Scientist: The target is a DUF4411 family protein, with this sequence: MTALVSYSIDTSSIIHARRRAYPPDIFPSLWDRIEGLIQEHTLVATEEVLHELERQDDEIYRWASRQTEMFIPIDREIQPIVSGILLQHPNLIDVRRNRSGADPFVIALAIHRGSTVVTQEVPTNHPSRPHIPDVCAAVSIPCINILQLIREQGWSI

The starting minibinder is: MLYIDIEKKRNGYLVAKVRDDDGNEFVFIRSASKDPRKSLRKFLEFILDYRGVDSAEYTYRIER

The predicted pose of the binder on its target:
Amino acid sequence: MTALVSYSIDTSSIIHARRRAYPPDIFPSLWDRIEGLIQEHTLVATEEVLHELERQDDEIYRWASRQTEMFIPIDREIQPIVSGILLQHPNLIDVRRNRSGADPFVIALAIHRGSTVVTQEVPTNHPSRPHIPDVCAAVSIPCINILQLIREQGWSI
Amino acid sequence: MLYIDIEKKRNGYLVAKVRDDDGNEFVFIRSASKDPRKSLRKFLEFILDYRGVDSAEYTYRIER
Repeated sequence: MTALVSYSIDTSSIIHARRRAYPPDIFPSLWDRIEGLIQEHTLVATEEVLHELERQDDEIYRWASRQTEMFIPIDREIQPIVSGILLQHPNLIDVRRNRSGADPFVIALAIHRGSTVVTQEVPTNHPSRPHIPDVCAAVSIPCINILQLIREQGWSI
Repeated sequence: MLYIDIEKKRNGYLVAKVRDDDGNEFVFIRSASKDPRKSLRKFLEFILDYRGVDSAEYTYRIER
């Protein structure tokens, strides 16, 4: 029995990976493999991630725009899940804590597809100040970082 | 009848809290584009289409 594993990635993790942890000029083979997962529909993101990247209007948005298979539109199937997340965890999108409006869609996409969230965020363990991992735990969605993704794929760099 | 309360967040997001006559509650969120009026119109259209409500069966307000 083989489980199909797919991933929903958030905005800050794409930025962190490309600017800090795994810059493509130093890790070109890693990004080739990441793009392979995108082409296979194994690594996806909500289109709200692309909209957030567009606001920065930088190299990362240009790279993301070329990943035509990566971004999943918001539709009628996702919206009820997003609503449920925001009713239970309204502070996930707390502007005062610089929280992304895309985060509920990242989690909802993972719930809808039965997939894993990929994020560099760490849990707060405080219900009034949730990060993505805190909400994922509450809704029983696996939540890993990029190093764990690399390990799950068995990649050697 | 839908009752739609829209809040414009400082980070450029629109958040709508929607209630219907049956007591169901929904929360919608969308990033705003560079055109605030167009963004609000598209947001309302999505909410109404999702709920299947024509223009005669809703009210909305923008919270301060």

Colleague: Every structure and binding outcome here is predicted rather than measured.

Scientist: Evaluate the binder swaps Y13L and F28N: is the predicted binding better, worse or equivalent?

Colleague: Far worse, and the candidate has no reliable placement. On the binder's second strand, Tyr13 hydrogen-bonds to target Glu52 and lies against Gly101; on its third, Phe28 rests on target Gln79. Losing the hydroxyl or either ring could matter. The starting design remains the baseline.

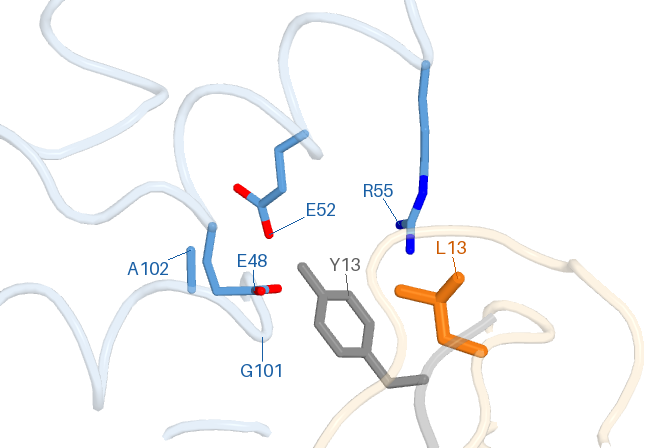
Y13L overlaid on the earlier pose near target Glu48, Glu52 and Gly101, with the old side chain gray, the new one orange and target residues blue. The close-ups each come from a single predicted structure, whose polar contacts are dashed; only those that persist from model to model count as bonds in the text.

Scientist: Is the candidate with S31T and F46N predicted to be a poorer binder than the baseline?

Colleague: Yes, poorer, with an uncertain pose. In the baseline, the binder's Ser31 hydrogen-bonds to target Glu48, and its helix brings Phe46 against target Gln79. Threonine keeps a hydroxyl but adds a branch, while asparagine removes a ring. Either could be responsible.

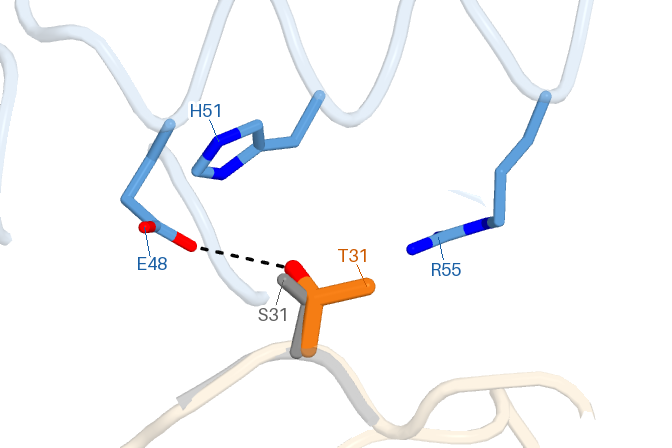
S31T beside target Glu48, His51 and Arg55.

Scientist: Does predicted binding rise after I29L and S31R?

Colleague: Yes, it rises, and both swaps enter the baseline. The binder's Arg31 replaces serine's hydrogen bond to target Glu48 with a salt bridge, and also hydrogen-bonds and packs with His51. A long, positive side chain plausibly suits that acidic site. Binder Leu29 keeps target Leu86 and Phe105, trading Ile93 and Gly101 for Pro104. Binder Tyr13 also switches from target Glu52 to Glu48.

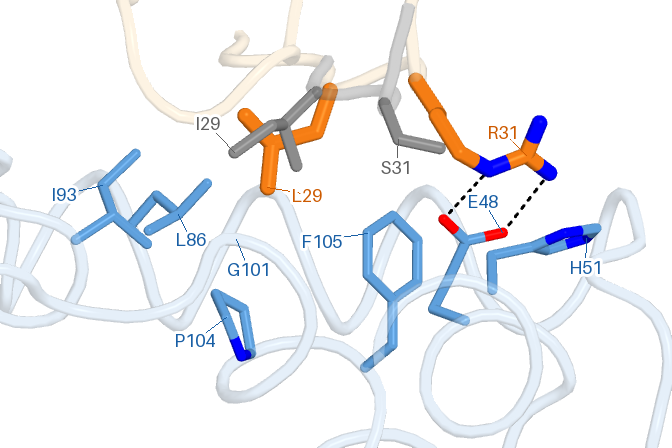
I29L and S31R among target Glu48, His51, Leu86, Pro104 and Phe105.

Scientist: True or false: K17I with V27A is expected to outperform the baseline.

Colleague: True, and both carry forward. The binder's Ala27 keeps valine's contacts with target Leu86 and Leu87 and its backbone hydrogen bond to Ser83, while adding packing on Ser83 and a backbone bond to Gln79. A smaller side chain may let the strand settle closer. Binder Ile17 grazes target Leu87, where lysine had no steady partner, and binder Phe26 gains target Gln79 and Pro80. The swaps' contributions can't be separated.

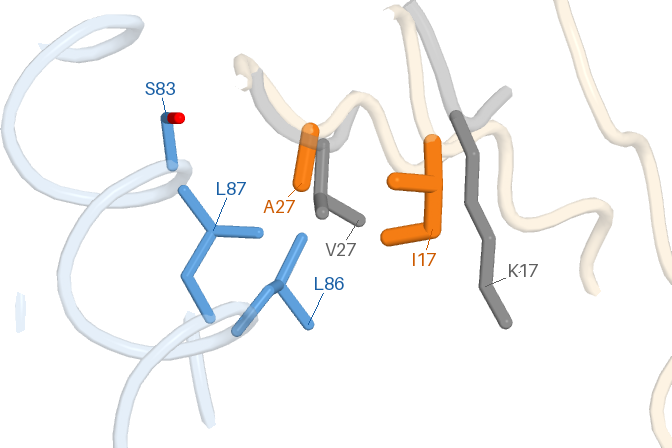
V27A and K17I near target Ser83, Leu86 and Leu87.

Scientist: How does K9F with R31Q fare in the predictions: better, worse or equivalent?

Colleague: Far worse. The binder's neutral Gln31 hydrogen-bonds to target Arg55, relieving a pairing of like charges, but gives up arginine's hold on Glu48 and His51. That looks like a poor trade, although binder position 9 also changes partners, from target Ile93 to Val95.

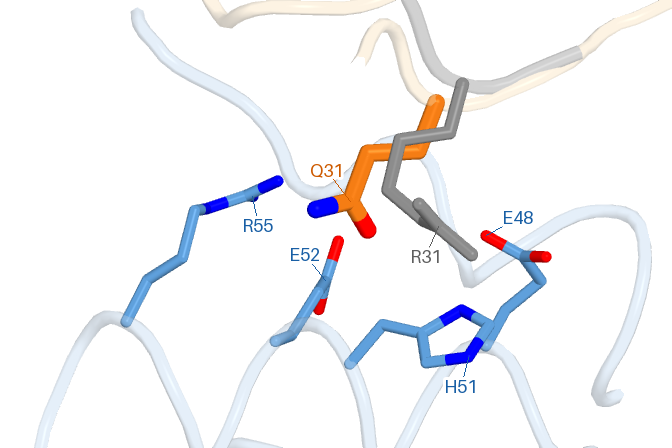
R31Q near target Glu48, His51, Glu52 and Arg55.

Scientist: Do K9F, F46H, D49E and Y50V make a poorer predicted binder?

Colleague: Yes, much poorer. The binder's Phe9 keeps target Ile93 and adds Val95, but all the swapped helix positions lose steady contact. Binder Asp49 had a salt bridge to target Arg76, and Tyr50 lay against Arg76 and Gln79. Binder Phe26 disengages too, so the likely problem is that this side of the interface lets go.

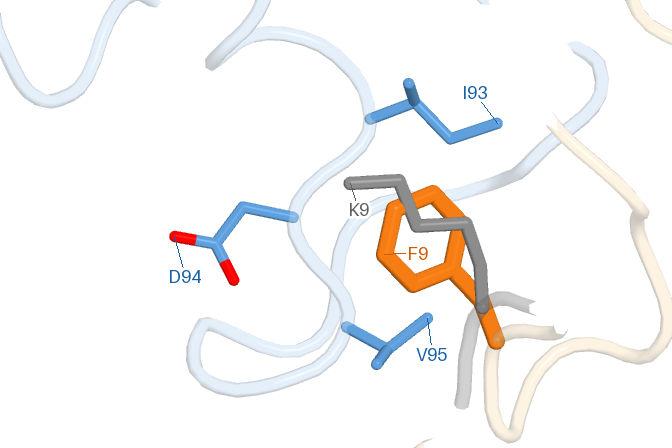
K9F beside target Ile93, Asp94 and Val95.

Scientist: Determine whether modelled binding rises after Y13W and L29V.

Colleague: No, it falls sharply. The binder's Trp13 packs against target Glu48, Gly101 and Ala102, but lacks tyrosine's hydrogen bonds to Glu48 and Glu52. The shorter binder Val29 keeps target Leu86 and Phe105 while losing Ile93 and Pro104. Lost polar bonds and a less filled hydrophobic patch may both contribute.

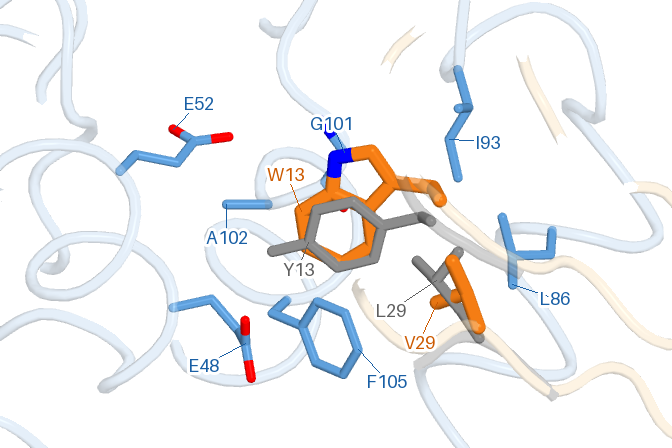
Y13W and L29V among target Glu48, Glu52, Leu86, Gly101 and Phe105.

Scientist: True or false: F26T, F46Y, Y50F and A56Y together would beat the baseline in predicted binding.

Colleague: True, and all four join the baseline. The binder's Phe50 keeps tyrosine's packing on target Arg76 and Gln79 and adds Pro80, so the hydroxyl seems dispensable. Binder Thr26 gives up phenylalanine's packing there, merely brushing target Ser83 and Leu87. Binder Tyr46 makes only glancing contact, and Tyr56 nothing steady. No single swap can take the credit.

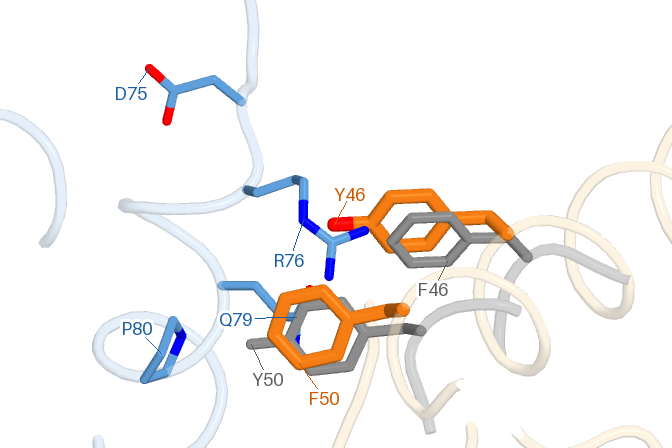
Y50F and F46Y near target Arg76, Gln79 and Pro80.

Scientist: Evaluate I6V with D21E: a better, worse or equivalent predicted binder?

Colleague: About equivalent, so the baseline stays. Both are conservative swaps, on the binder's first strand and in a loop, and neither position steadily touches the target before or after.

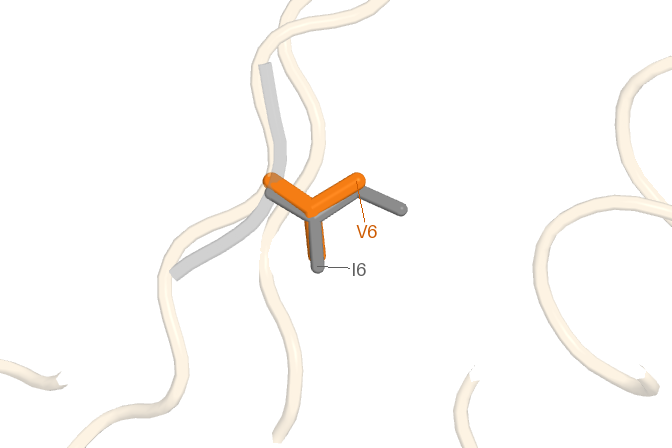
I6V, with no target residue close enough to show.

Scientist: Is the candidate with R10L, N11Y, V15K and F50L expected to bind more poorly?

Colleague: Yes, more poorly, despite new contacts. The binder's Tyr11 turns light contact into packing on target Ile93, Ser100 and Gly101, and hydrogen-bonds to Ile93's backbone. Binder Lys15 forms a salt bridge with target Asp94, while Leu10 stays clear. But binder Leu50 loses target Gln79 and Pro80, and Asp49 loses its bridge to target Arg76. Those helix losses may outweigh the gains.

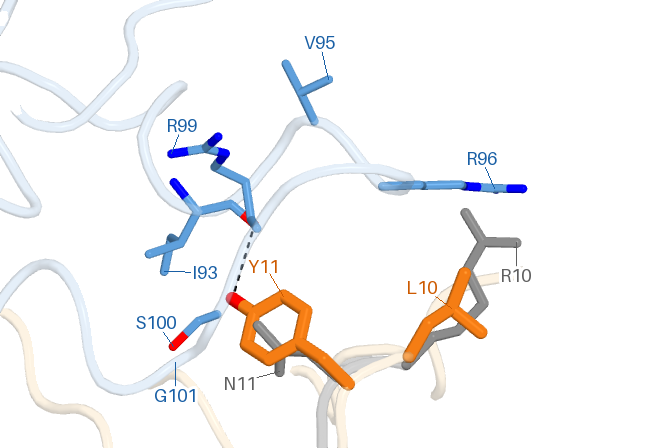
N11Y and R10L near target Ile93, Arg99, Ser100 and Gly101.

Scientist: Does predicted binding rise with E25N and F28M?

Colleague: No, it drops steeply, and the binder shifts position. Its Met28 sits on target Ile93 and Gly101, whereas phenylalanine rested on Gln79, and its Ala27 loses the backbone bond to that glutamine. Binder position 25 only grazes the target in either form. The ring may help hold this strand in place.

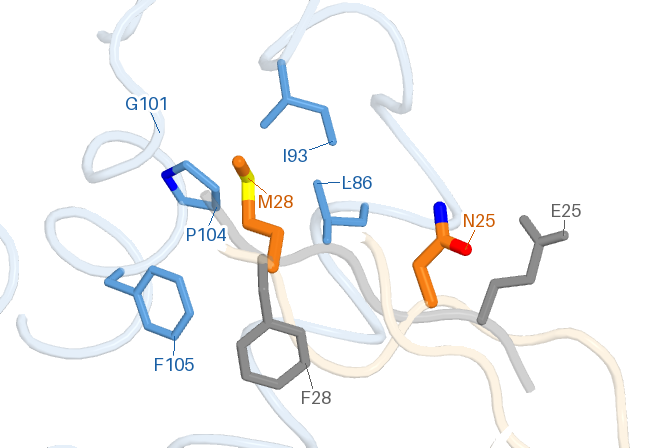
F28M and E25N near target Leu86, Ile93 and Gly101, with the old binder overlaid on the new pose.

Scientist: True or false: N11L, F28Q, L29I and R31T are predicted to outperform the baseline.

Colleague: False, they fall far short, without a dependable pose. The swaps alter a lightly touching loop and much of the binder's third strand, including the ring on target Gln79, the leucine on Phe105 and the arginine paired with Glu48. The cause can't be narrowed down.

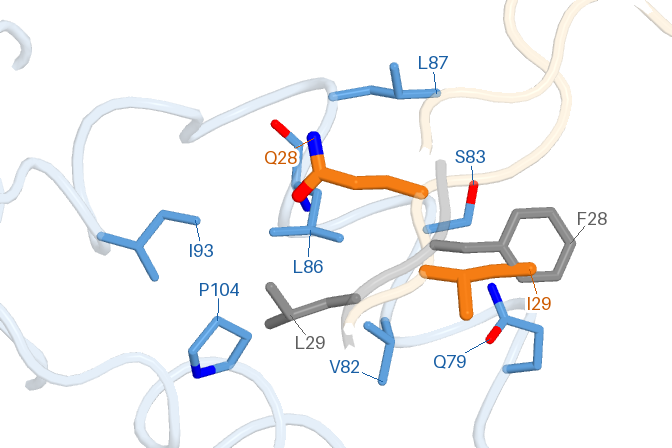
L29I and F28Q overlaid on the earlier pose near target Gln79, Leu86 and Pro104.

Scientist: And V15W with D49E: is modelled binding better, worse or equivalent?

Colleague: Worse. The binder's Trp15 covers target Leu86, Pro90 and Ile93, where valine only skimmed Ile93. However, binder Glu49 fails to keep aspartate's salt bridge to target Arg76, and binder Arg31 loses its bridge to target Glu48. Extra hydrophobic contact apparently doesn't compensate, and keeping the charge at 49 doesn't guarantee the pairing.

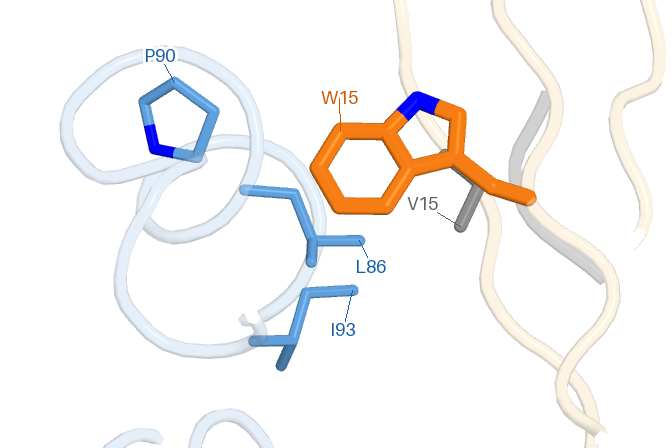
V15W beside target Leu86, Pro90 and Ile93.

Scientist: Is the candidate with R10V and R31K a poorer binder in the predictions?

Colleague: Yes, far poorer. The binder's Val10 gains contact with target Val95, but its Lys31 loses Glu48 and His51 on the target and lies against the positively charged Arg55. Lysine has arginine's charge without its reach or its broad hydrogen-bonding group, which may explain the loss.

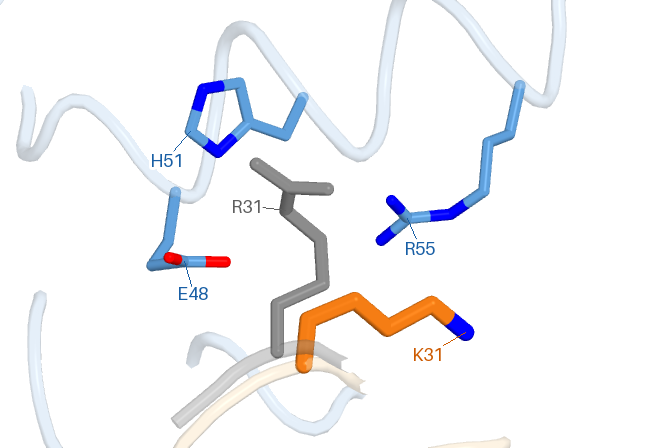
R31K near target Glu48, His51 and Arg55.

Scientist: Determine whether expected binding rises after E25L, T26S, R37E and R64Q.

Colleague: No, it falls a long way, and no convincing pose emerges. The binder's Glu25 and Thr26 only brush the target around Leu87, and its Arg37 and Arg64 have no steady target partners. The contacts don't explain this result.

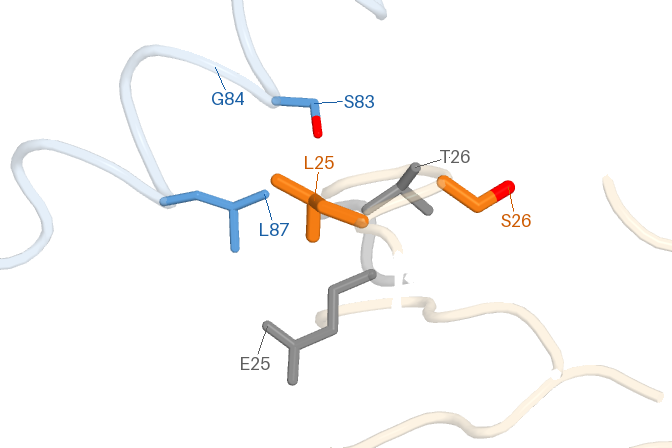
E25L and T26S overlaid on the earlier pose near target Ser83, Gly84 and Leu87.

Scientist: True or false: R10E, E25S, A27V and R31L would outperform the baseline in the predictions.

Colleague: False, they underperform badly. The binder's Val27 keeps alanine's backbone bonds and packing, Ser25 still grazes target Leu87, and Glu10 stays clear. Binder Leu31 lies against target His51, Glu52 and Arg55 but cannot form arginine's polar bonds, and binder Tyr13 also leaves target Glu48. Abandoning that glutamate is the likeliest cost.

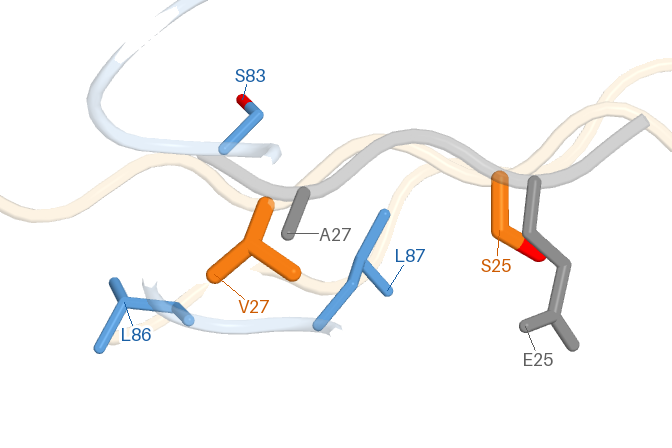
A27V and E25S near target Ser83, Leu86 and Leu87.

Scientist: Evaluate K9L, N11H, R30F and R31K: is predicted binding better, worse or equivalent?

Colleague: Far worse, with no trustworthy placement. The binder's Lys9, Asn11 and Arg30 make only light contact in the baseline. Replacing its well-connected Arg31 is again the main suspect, though that swap isn't isolated.

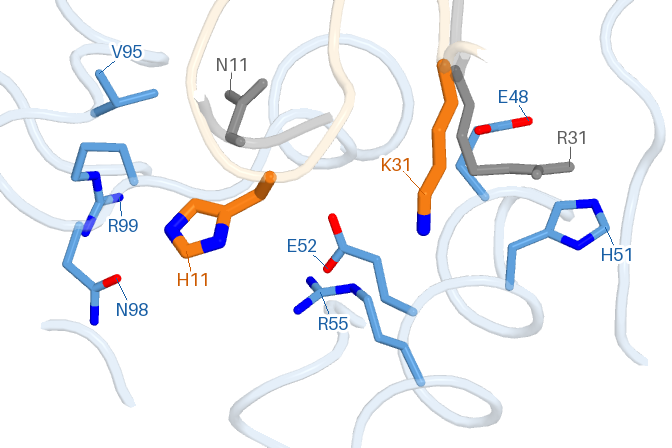
N11H and R31K overlaid on the earlier pose near target Glu48, His51, Arg55 and Arg99.

Scientist: Do Y13R and F28T give a poorer predicted binder?

Colleague: Yes, much poorer, and its pose is unresolved. The binder gives up Tyr13, which bonds to target Glu48 and covers Gly101, and Phe28, which rests on target Gln79. Arginine could in principle pair with a glutamate, but that apparently can't make up for losing both rings.

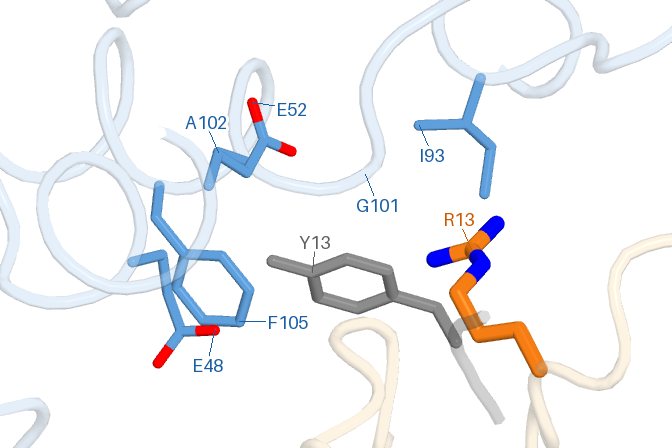
Y13R overlaid on the earlier pose near target Glu48, Glu52 and Gly101.

Scientist: Does modelled binding rise after R10V and V15F?

Colleague: No, it stays about flat, so neither is kept. The binder's Val10 now touches target Arg97, and its Phe15 packs on target Leu86 instead of skimming Ile93, without evident benefit. Since R10V is tolerated here, R31K probably drove the earlier fall when those two were paired.

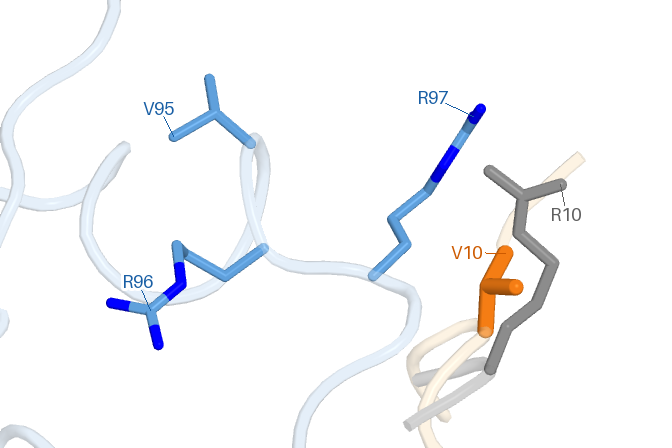
R10V near target Val95, Arg96 and Arg97.

Scientist: Which design comes out best overall?

Colleague: The baseline carrying K17I, F26T, V27A, I29L, S31R, F46Y, Y50F and A56Y. It is predicted to bind far better than the start, with a confidently modelled interface. Its sequence is: MLYIDIEKKRNGYLVAIVRDDDGNETAFLRRASKDPRKSLRKFLEYILDFRGVDSYEYTYRIER

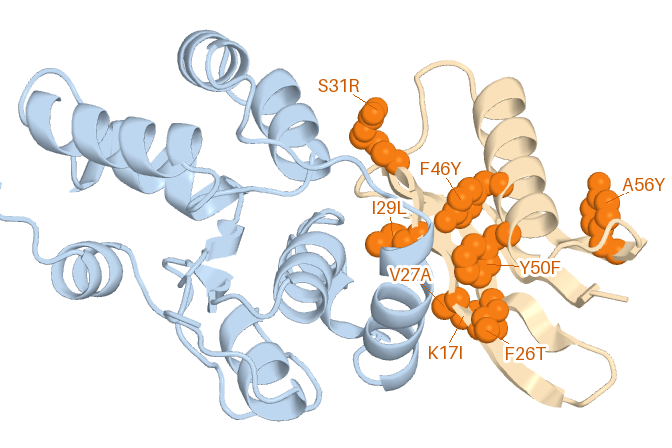
The final complex, with the target pale blue, the binder pale orange and side chains that differ from the start as orange spheres.

Scientist: What does this target want from a binder?

Colleague: The predictions favor a strand laid along the target's helix from Gln79 to Leu87, with a salt bridge on either side. On that strand, they favor a small Ala27 whose backbone bonds to target Gln79 and Ser83, an aromatic Phe28 on Gln79, and Leu29 against the hydrophobic patch of target Leu86, Pro104 and Phe105.

On one side, binder Arg31 engages target Glu48 and His51, helped by binder Tyr13, whose hydroxyl reaches the same glutamate. On the other, binder Asp49 pairs with target Arg76, while the ring of binder Phe50 covers target Arg76, Gln79 and Pro80.

The predictions disfavor replacing the binder's Arg31, even with lysine, lengthening Asp49, changing Tyr13 or Phe28, or losing the ring at 50. Extra contacts from binder positions 9, 10, 11 and 15 bring no evident gain. Because swaps always come in groups, each preference for an individual residue remains an inference.